Side-chain changes in a minibinder designed against a DUF2764 family protein

The target, a DUF2764 family protein from a Spirochaetales bacterium, had the sequence MASYYYFASTLPLLRPDGPLPYGVDDFLKRAAELVGAKDMKILNAAAQRQPQRNTFLNKWQEYQQMLRAELASQRSRRPLYKGEEVVRKEVAEYAIVEAVRAALECDDPLQAELMLLNLQWKILDELVGLQVFSIEALLAHLLKLQLLQRRSHFVQEKGNDEFSRIFTDLQGEIAKR

The starting binder, of 79 residues, had the sequence SMAEFLKALFRYFGRNPKGVGFVLALAIIFLPKKEVEPFLYQARKASEEDIDEIIEILREYAPDYQPEVEEAIKILKNR

Predicted structure:
């Protein structure tokens, strides 16, 4: 089992509300220089969302499916729709249920998305556990980069003065309820 | 409400396909299907070029929401 003590120690700490230090492709290019061939295949497959016989990635995919199912379940039960009910067919973890409830109660969609990102960070950190110098740590770093890279479109728009003013005005009007 | 936020953002972006794609992605994730459809019907009035860009953004932002995204794409292309 390969240890990536040096490589993992050079990686920046990623925060869900923090900057994107580099893209997924840049990370994979650096990893190709330092990671053994077997583990590099796993990293590339994860980046391309290809099926892999890997316990970490399988658990991550299960949590992603749980999150999406909980979002679909809770948003269909909101009182905006007359009499509609969705029969719950799966038990979801409490952390996912609570994060989805908080996000759906939020009026600011960017804040709601950040709440879900905070949950996903916690899940990835728990999946890594104590294996902070292993392929699991590199996979978690990759997956966090993917999430931040997707969010970067919204961060660029938020830097626009008129866009930020619209958000502030809407938050103020909703708070006056 | 979040729906009110997204309606205001939709009006702000107008026919800017990147911004419209941004709003549609958030609507797909957080709003009930019935509340998403009005956004899609308005967005599909855009040019074919703008609709292609919107679709690219939806696929890039919400790959974990494929069933919802593919249904939205079907509506956007049904002109």
């Amino acid at each position: 089992m390969a240890s990536y003590y040096y490589f993992a120690s050079t990686l920046p700490l990623l925060r869900p509300d923090g900057p994107l230090p580099y893209g997924v492709d840049d990370f994979l290019k650096r990893a190709a220089e330092l990671v053994g061939a077997k583990d590099m295949k796993i990293l590339n497959a994860a980046a391309q969302r290809q099926p892999q016989r890997n316990t970490f990635l399988n658990k991550w995919q299960e949590y992603q499916q749980m999150l999406r199912a909980e979002l679909a379940s809770q948003r269909s039960r909101r009182p905006l729709y007359k009499g509609e009910e969705v029969v719950r067919k799966e038990v979801a973890e409490y952390a996912i249920v609570e994060a989805v409830r908080a996000a759906l109660e939020c009026d600011d969609p960017l804040q709601a998305e950040l709440m879900l990102l905070n949950l996903q960070w916690k899940i990835l950190d728990e999946l890594v556990g104590l294996q902070v110098f292993s392929i699991e740590a590199l996979l978690a770093h990759l997956l966090k980069l993917q999430l931040l890279q997707r969010r970067s479109h919204f961060v660029q728009e938020k830097g626009n003065d008129e866009f930020s003013r619209i958000f502030t005005d809407l938050q103020g009007e909703i708070a006056k309820r | 409400s979040m729906a009110e936020f997204l309606k205001a953002l939709f009006r702000y972006f107008g026919r800017n396909p990147k911004g419209v794609g941004f709003v549609l992605a958030l609507a797909i994730i957080f709003l009930p299907k019935k509340e998403v459809e009005p956004f899609l019907y308005q967005a599909r009035k855009a040019s074919e070029e703008d609709i292609d860009e919107i679709i690219e953004i939806l696929r890039e932002y919400a790959p974990d929401y494929q069933p919802e995204v593919e249904e939205a794409i079907k509506i956007l292309k049904n002109r």

The site combined a largely nonpolar surface (target L71, L104, P109, L116, F154 and F163) with target arginines R49, R68, R75 and R150. All structures and effects described here were computed, and none was measured. Each mutant was compared with the reference, the best design up to that point, which stayed in place unless a replacement is stated.

S1→Y + L6→W + F30→Y yielded a binder predicted to grip far less firmly, with no reliable pose. Binder F30 had lain among target L71, L104, A112, E113 and L116, and L6 against target P109. A buried hydroxyl or a bulky indole may have fitted poorly, but neither was tested alone.

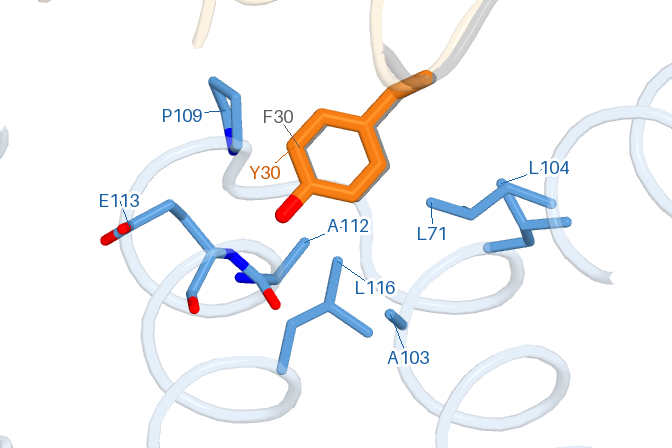
F30→Y overlaid on the earlier pose near target L71, L104 and L116, with the old side chain gray, the new one orange and target residues blue. Each close-up shows one of several predicted models, with close polar atoms joined by dashes; the text goes by what most predictions agree on, which may be fewer bonds.

For L9→Y + F22→D + E60→K, predicted engagement fell sharply, and no dependable pose emerged. The mutations put a charge where binder F22 had met target F154 and reversed the charge of E60, which had hydrogen-bonded to target H153. Either could have been costly.

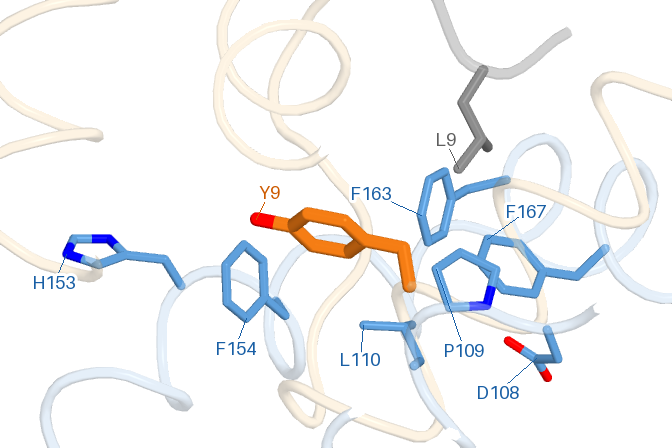
L9→Y overlaid on the earlier pose near target F163 and F167.

F22→L + K33→M + E35→G weakened predicted binding. Binder L22 kept target F154 and added H153, while the other two positions had contributed little direct contact, so the contacts did not explain the loss. Glycine may have destabilized the binder's third helix.

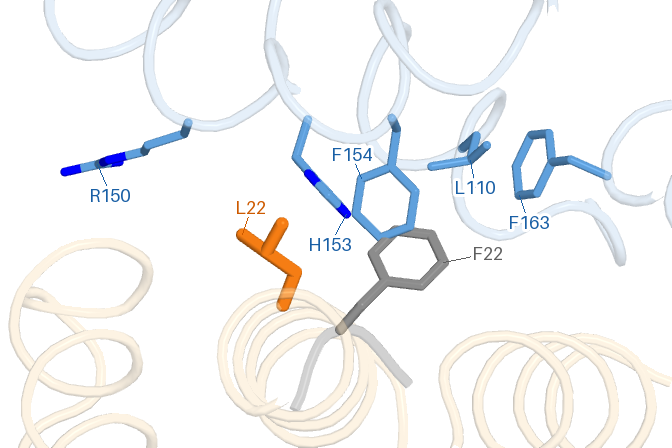
F22→L beside target H153 and F154.

The M2→Q + L9→Y + P67→E mutant was predicted to associate less readily. Binder Q2 traded packing on target P109 for hydrogen bonds to the backbone of A103 and C106. Binder Y9 kept the leucine's partners, and position 67 lost touch with target R68.

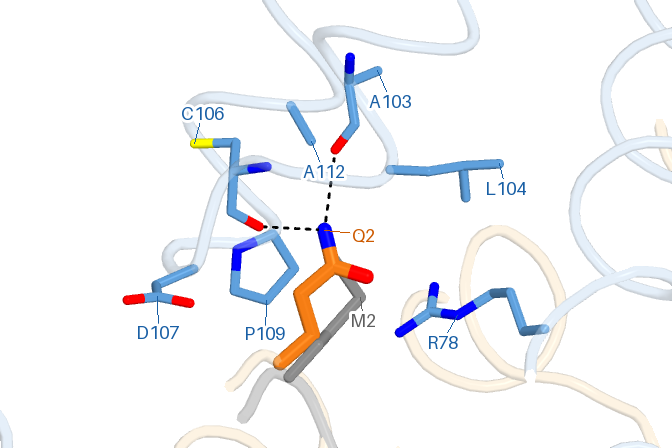
M2→Q beside target A103, C106 and P109.

F5→K + Y12→E + F22→M gave a looser predicted grip. Binder F5 had covered a patch including target P109, F167 and L170, whereas lysine reached only D107. Binder E12 lost the tyrosine's packing and its hydrogen bond to target N160, and M22 shifted to target F163. Removing three aromatic rings together probably cost too much nonpolar contact.

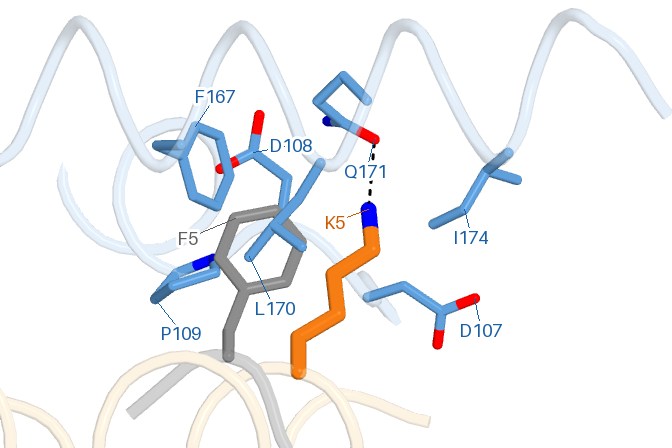
F5→K near target D107, F167 and L170.

With K34→H + P63→T + Q66→Y, predicted engagement was comparable to the reference. Binder position 63 let go of target R49 and R150, while Y65 gained a backbone hydrogen bond to target R68. Losses and gains around this loop may have balanced.

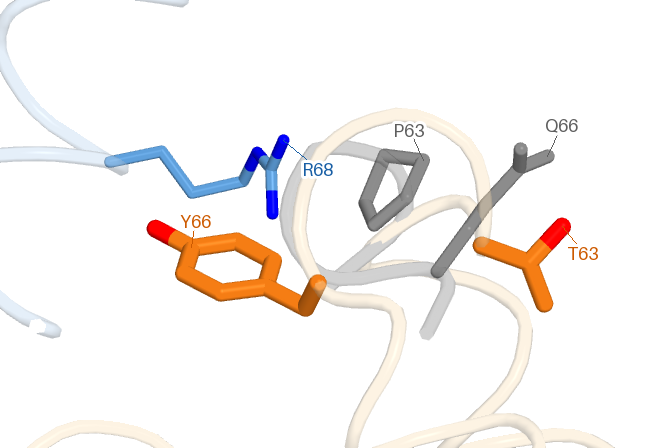
P63→T + Q66→Y near target R68, with the old binder overlaid on the new pose.

I29→L + A46→K + P63→A strengthened predicted binding, and this mutant became the reference. Binder L29 kept its backbone hydrogen bond to target R75 and newly reached L116, perhaps because leucine branches farther from the backbone. Binder A63 retained only target R49, and K46 made no lasting contact.

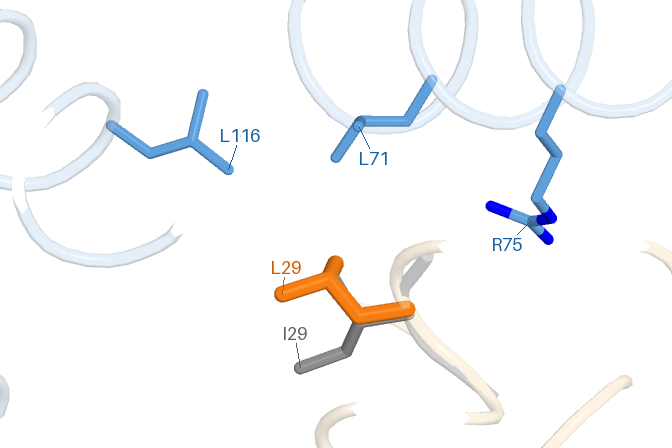
I29→L among target L71, R75 and L116.

The L9→Y + F22→M + Y61→I mutant was predicted to associate more readily and was carried forward. Binder position 9, which by then lay on target L170, moved to P109 and L110 and hydrogen-bonded to D108. Binder M22 kept target F154, and I61 packed against H153 and F154. Both Y9 and M22 had appeared in poorer mutants, so any benefit probably depended on their surroundings.

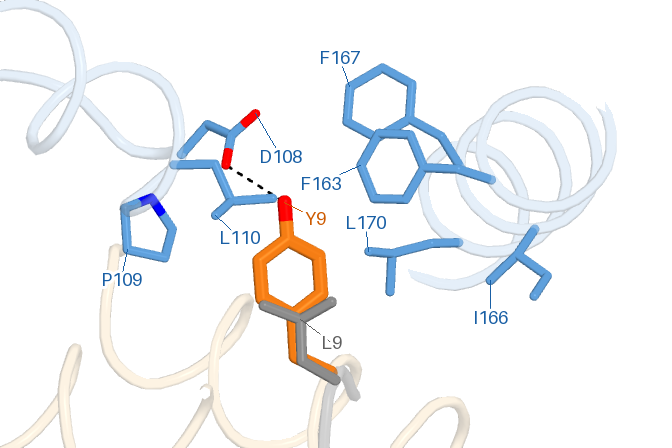
L9→Y beside target D108, P109 and L110.

M2→Q + F5→K + Y65→D produced a binder expected to hold less firmly. Binder K5 gave up target F167 and L170, and Q2 again bonded to the target backbone. Binder D65 lost the tyrosine's packing on target R68 and L71, suggesting that a short acid could not replace the ring, even near an arginine.

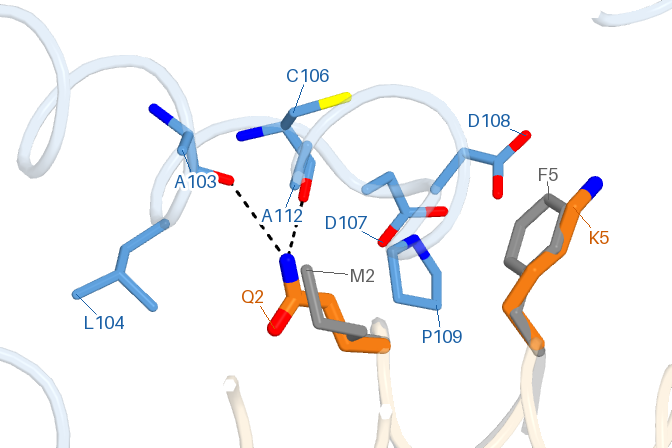
M2→Q + F5→K near target C106, D108 and P109.

For M2→Q + G21→A + K34→D, modelled engagement was about the same. Binder Q2 again exchanged target P109 for backbone hydrogen bonds, and the other positions stayed clear of the target. Glutamine thus seemed tolerable, implicating its companions in the earlier losses.

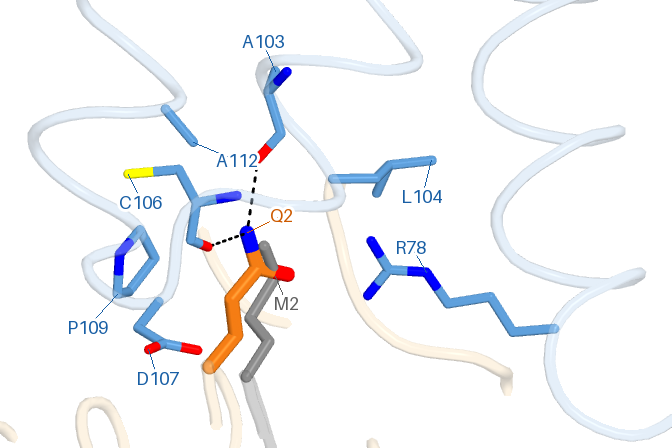
M2→Q near target A103, C106 and D107.

S1→G + L6→H + P67→N greatly weakened predicted binding. Binder H6 still touched target P109, whereas N67 lost target R68. These small contact changes did not account for the drop, although a polar ring may suit the proline surface less well than leucine.

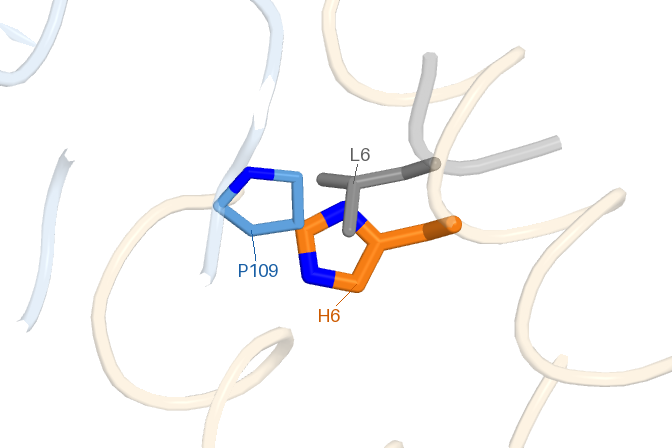
L6→H against target P109.

The L26→M + L29→Y + I61→V mutant was predicted to associate less readily. Binder M26 added target E113, Y29 added E113, L116 and R150, and V61 exchanged packing on F154 for R150. However, binder F30 lost target P109, and D64 its hydrogen bond to target Q64. Broader contact was evidently no guarantee of a better fit.

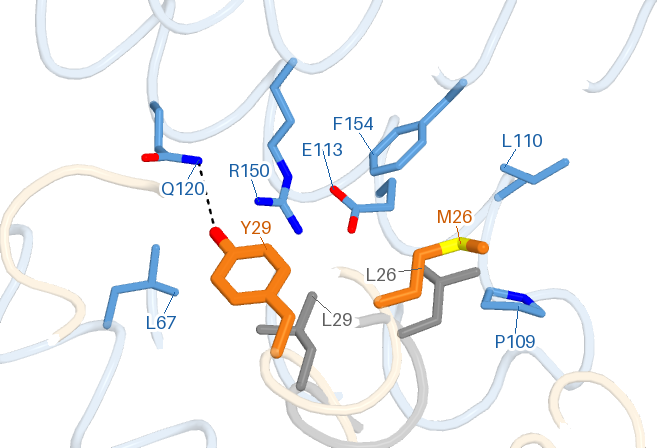
L26→M + L29→Y near target L110, E113 and R150.

K18→G + A62→L + P67→E yielded a firmer predicted grip and became the reference. Binder E67 replaced proline packing with a salt bridge to target R68, while L62 grazed target R150 and G18 made no steady contact. The charge pair, absent from the earlier E67 mutant, plausibly helped.

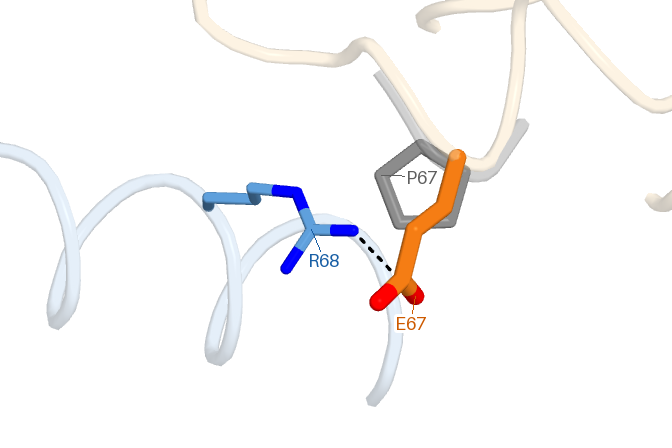
P67→E beside target R68.

With F13→Y + P32→F + E60→M, predicted engagement was much reduced, leaving no trustworthy pose. Methionine could not reproduce the hydrogen bonds from binder E60 to target Q149 and H153, and losing P32 may have reshaped a binder loop.

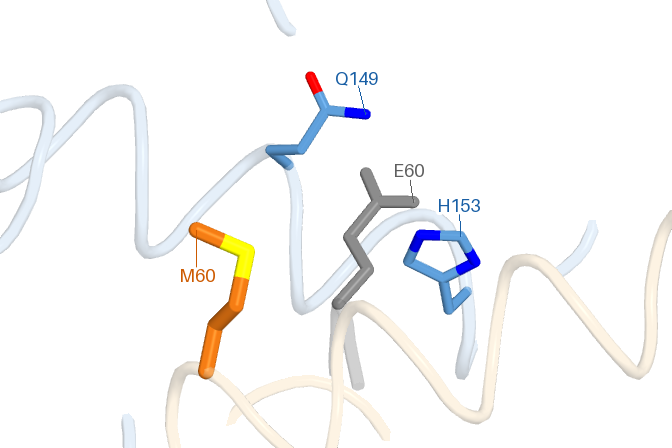
E60→M overlaid on the earlier pose near target Q149 and H153.

F5→K + F13→Y + I57→L strengthened predicted binding and was adopted as the reference. Binder Y13 left target F163 for G159 and N160 and hydrogen-bonded to the backbone of E162. Binder K5 lay on target D108 and P109, and position 57 still only brushed target H153. The ring at position 5 was therefore dispensable here, perhaps offset by the new anchor.

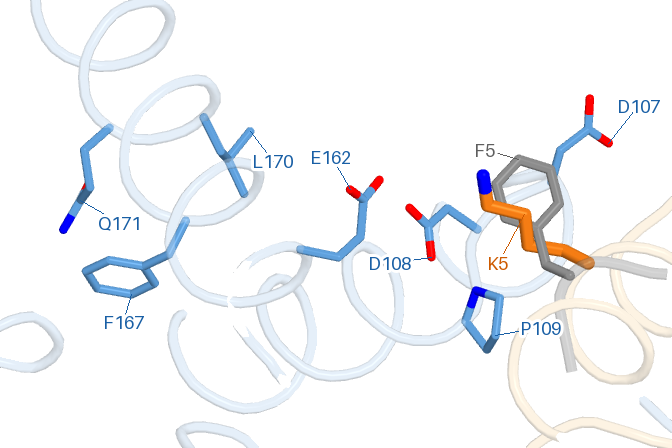
F5→K near target D108, P109 and F167.

The L26→N + L31→S + Y65→F mutant was predicted to associate far less readily. Binder N26 lost target L110 and brought an amide against nonpolar P109 and F154, a likely penalty. Binder F65 kept its packing on target R68, but binder E67 and E68 lost their salt bridges to that arginine.

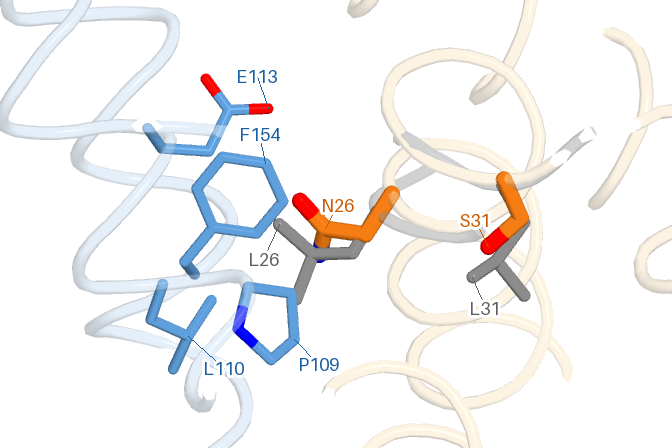
L26→N + L31→S with target P109, L110 and F154.

M2→L + G18→R + E68→M gave a binder predicted to grip less firmly. Binder L2 added target L104 and D108, but M68 could only pack against target R68 and R75, where glutamate had formed salt bridges. Binder E67 lost its bridge too, suggesting that the extra packing could not replace charge pairing.

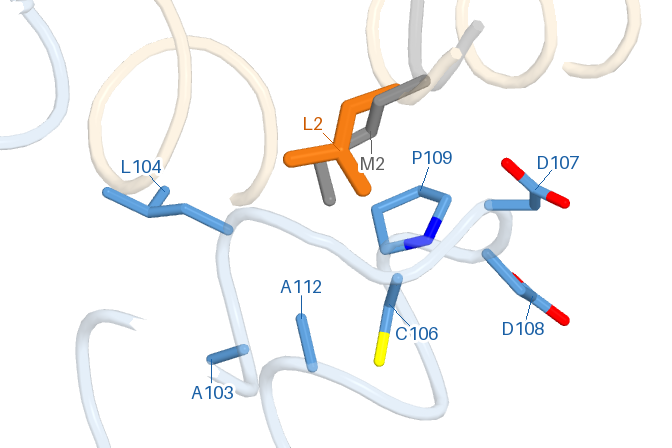
M2→L near target L104, C106 and P109.

The best design overall was the reference reached with F5→K + F13→Y + I57→L. It had a confidently modelled interface and was predicted to bind far better than the starting binder. Its sequence was SMAEKLKAYFRYYGRNPGGVGMVLALAILFLPKKEVEPFLYQARKKSEEDIDEIIELLREILADYQEEVEEAIKILKNR

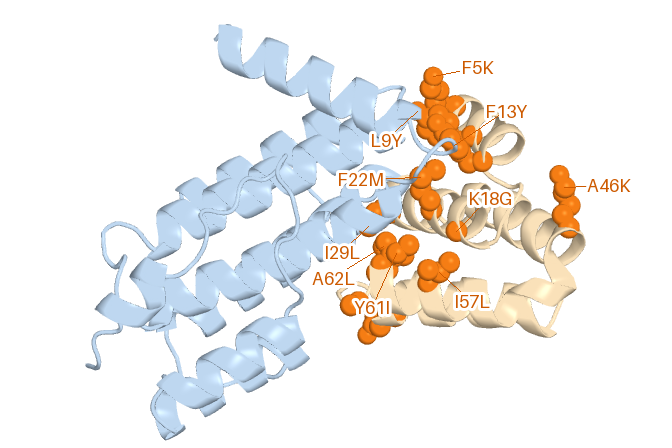
The final complex, with the target pale blue, the binder pale orange and side chains that differ from the start as orange spheres.

Although no mutation was tested alone, the predictions favored a nonpolar center with polar anchors around it. Binder L6 and L26 covered target P109, L29 and F30 occupied the surface around target L71 and L116, and M22 and I61 met target F154. Tyrosines at binder positions 9 and 13 combined packing with hydrogen bonds to target D108 and the E162 backbone, and binder Y65 lay against target R68. Acidic side chains were favored at binder position 60, for target Q149 and H153, and at 64, 67 and 68, for target R49, R68 and R75. Positions 2 and 5 could accept polar residues in some settings. The predictions argued against combinations that put more polar side chains at binder positions 6, 22, 26 or 30, enlarged position 29 to tyrosine, or removed the acid at 60 or 68.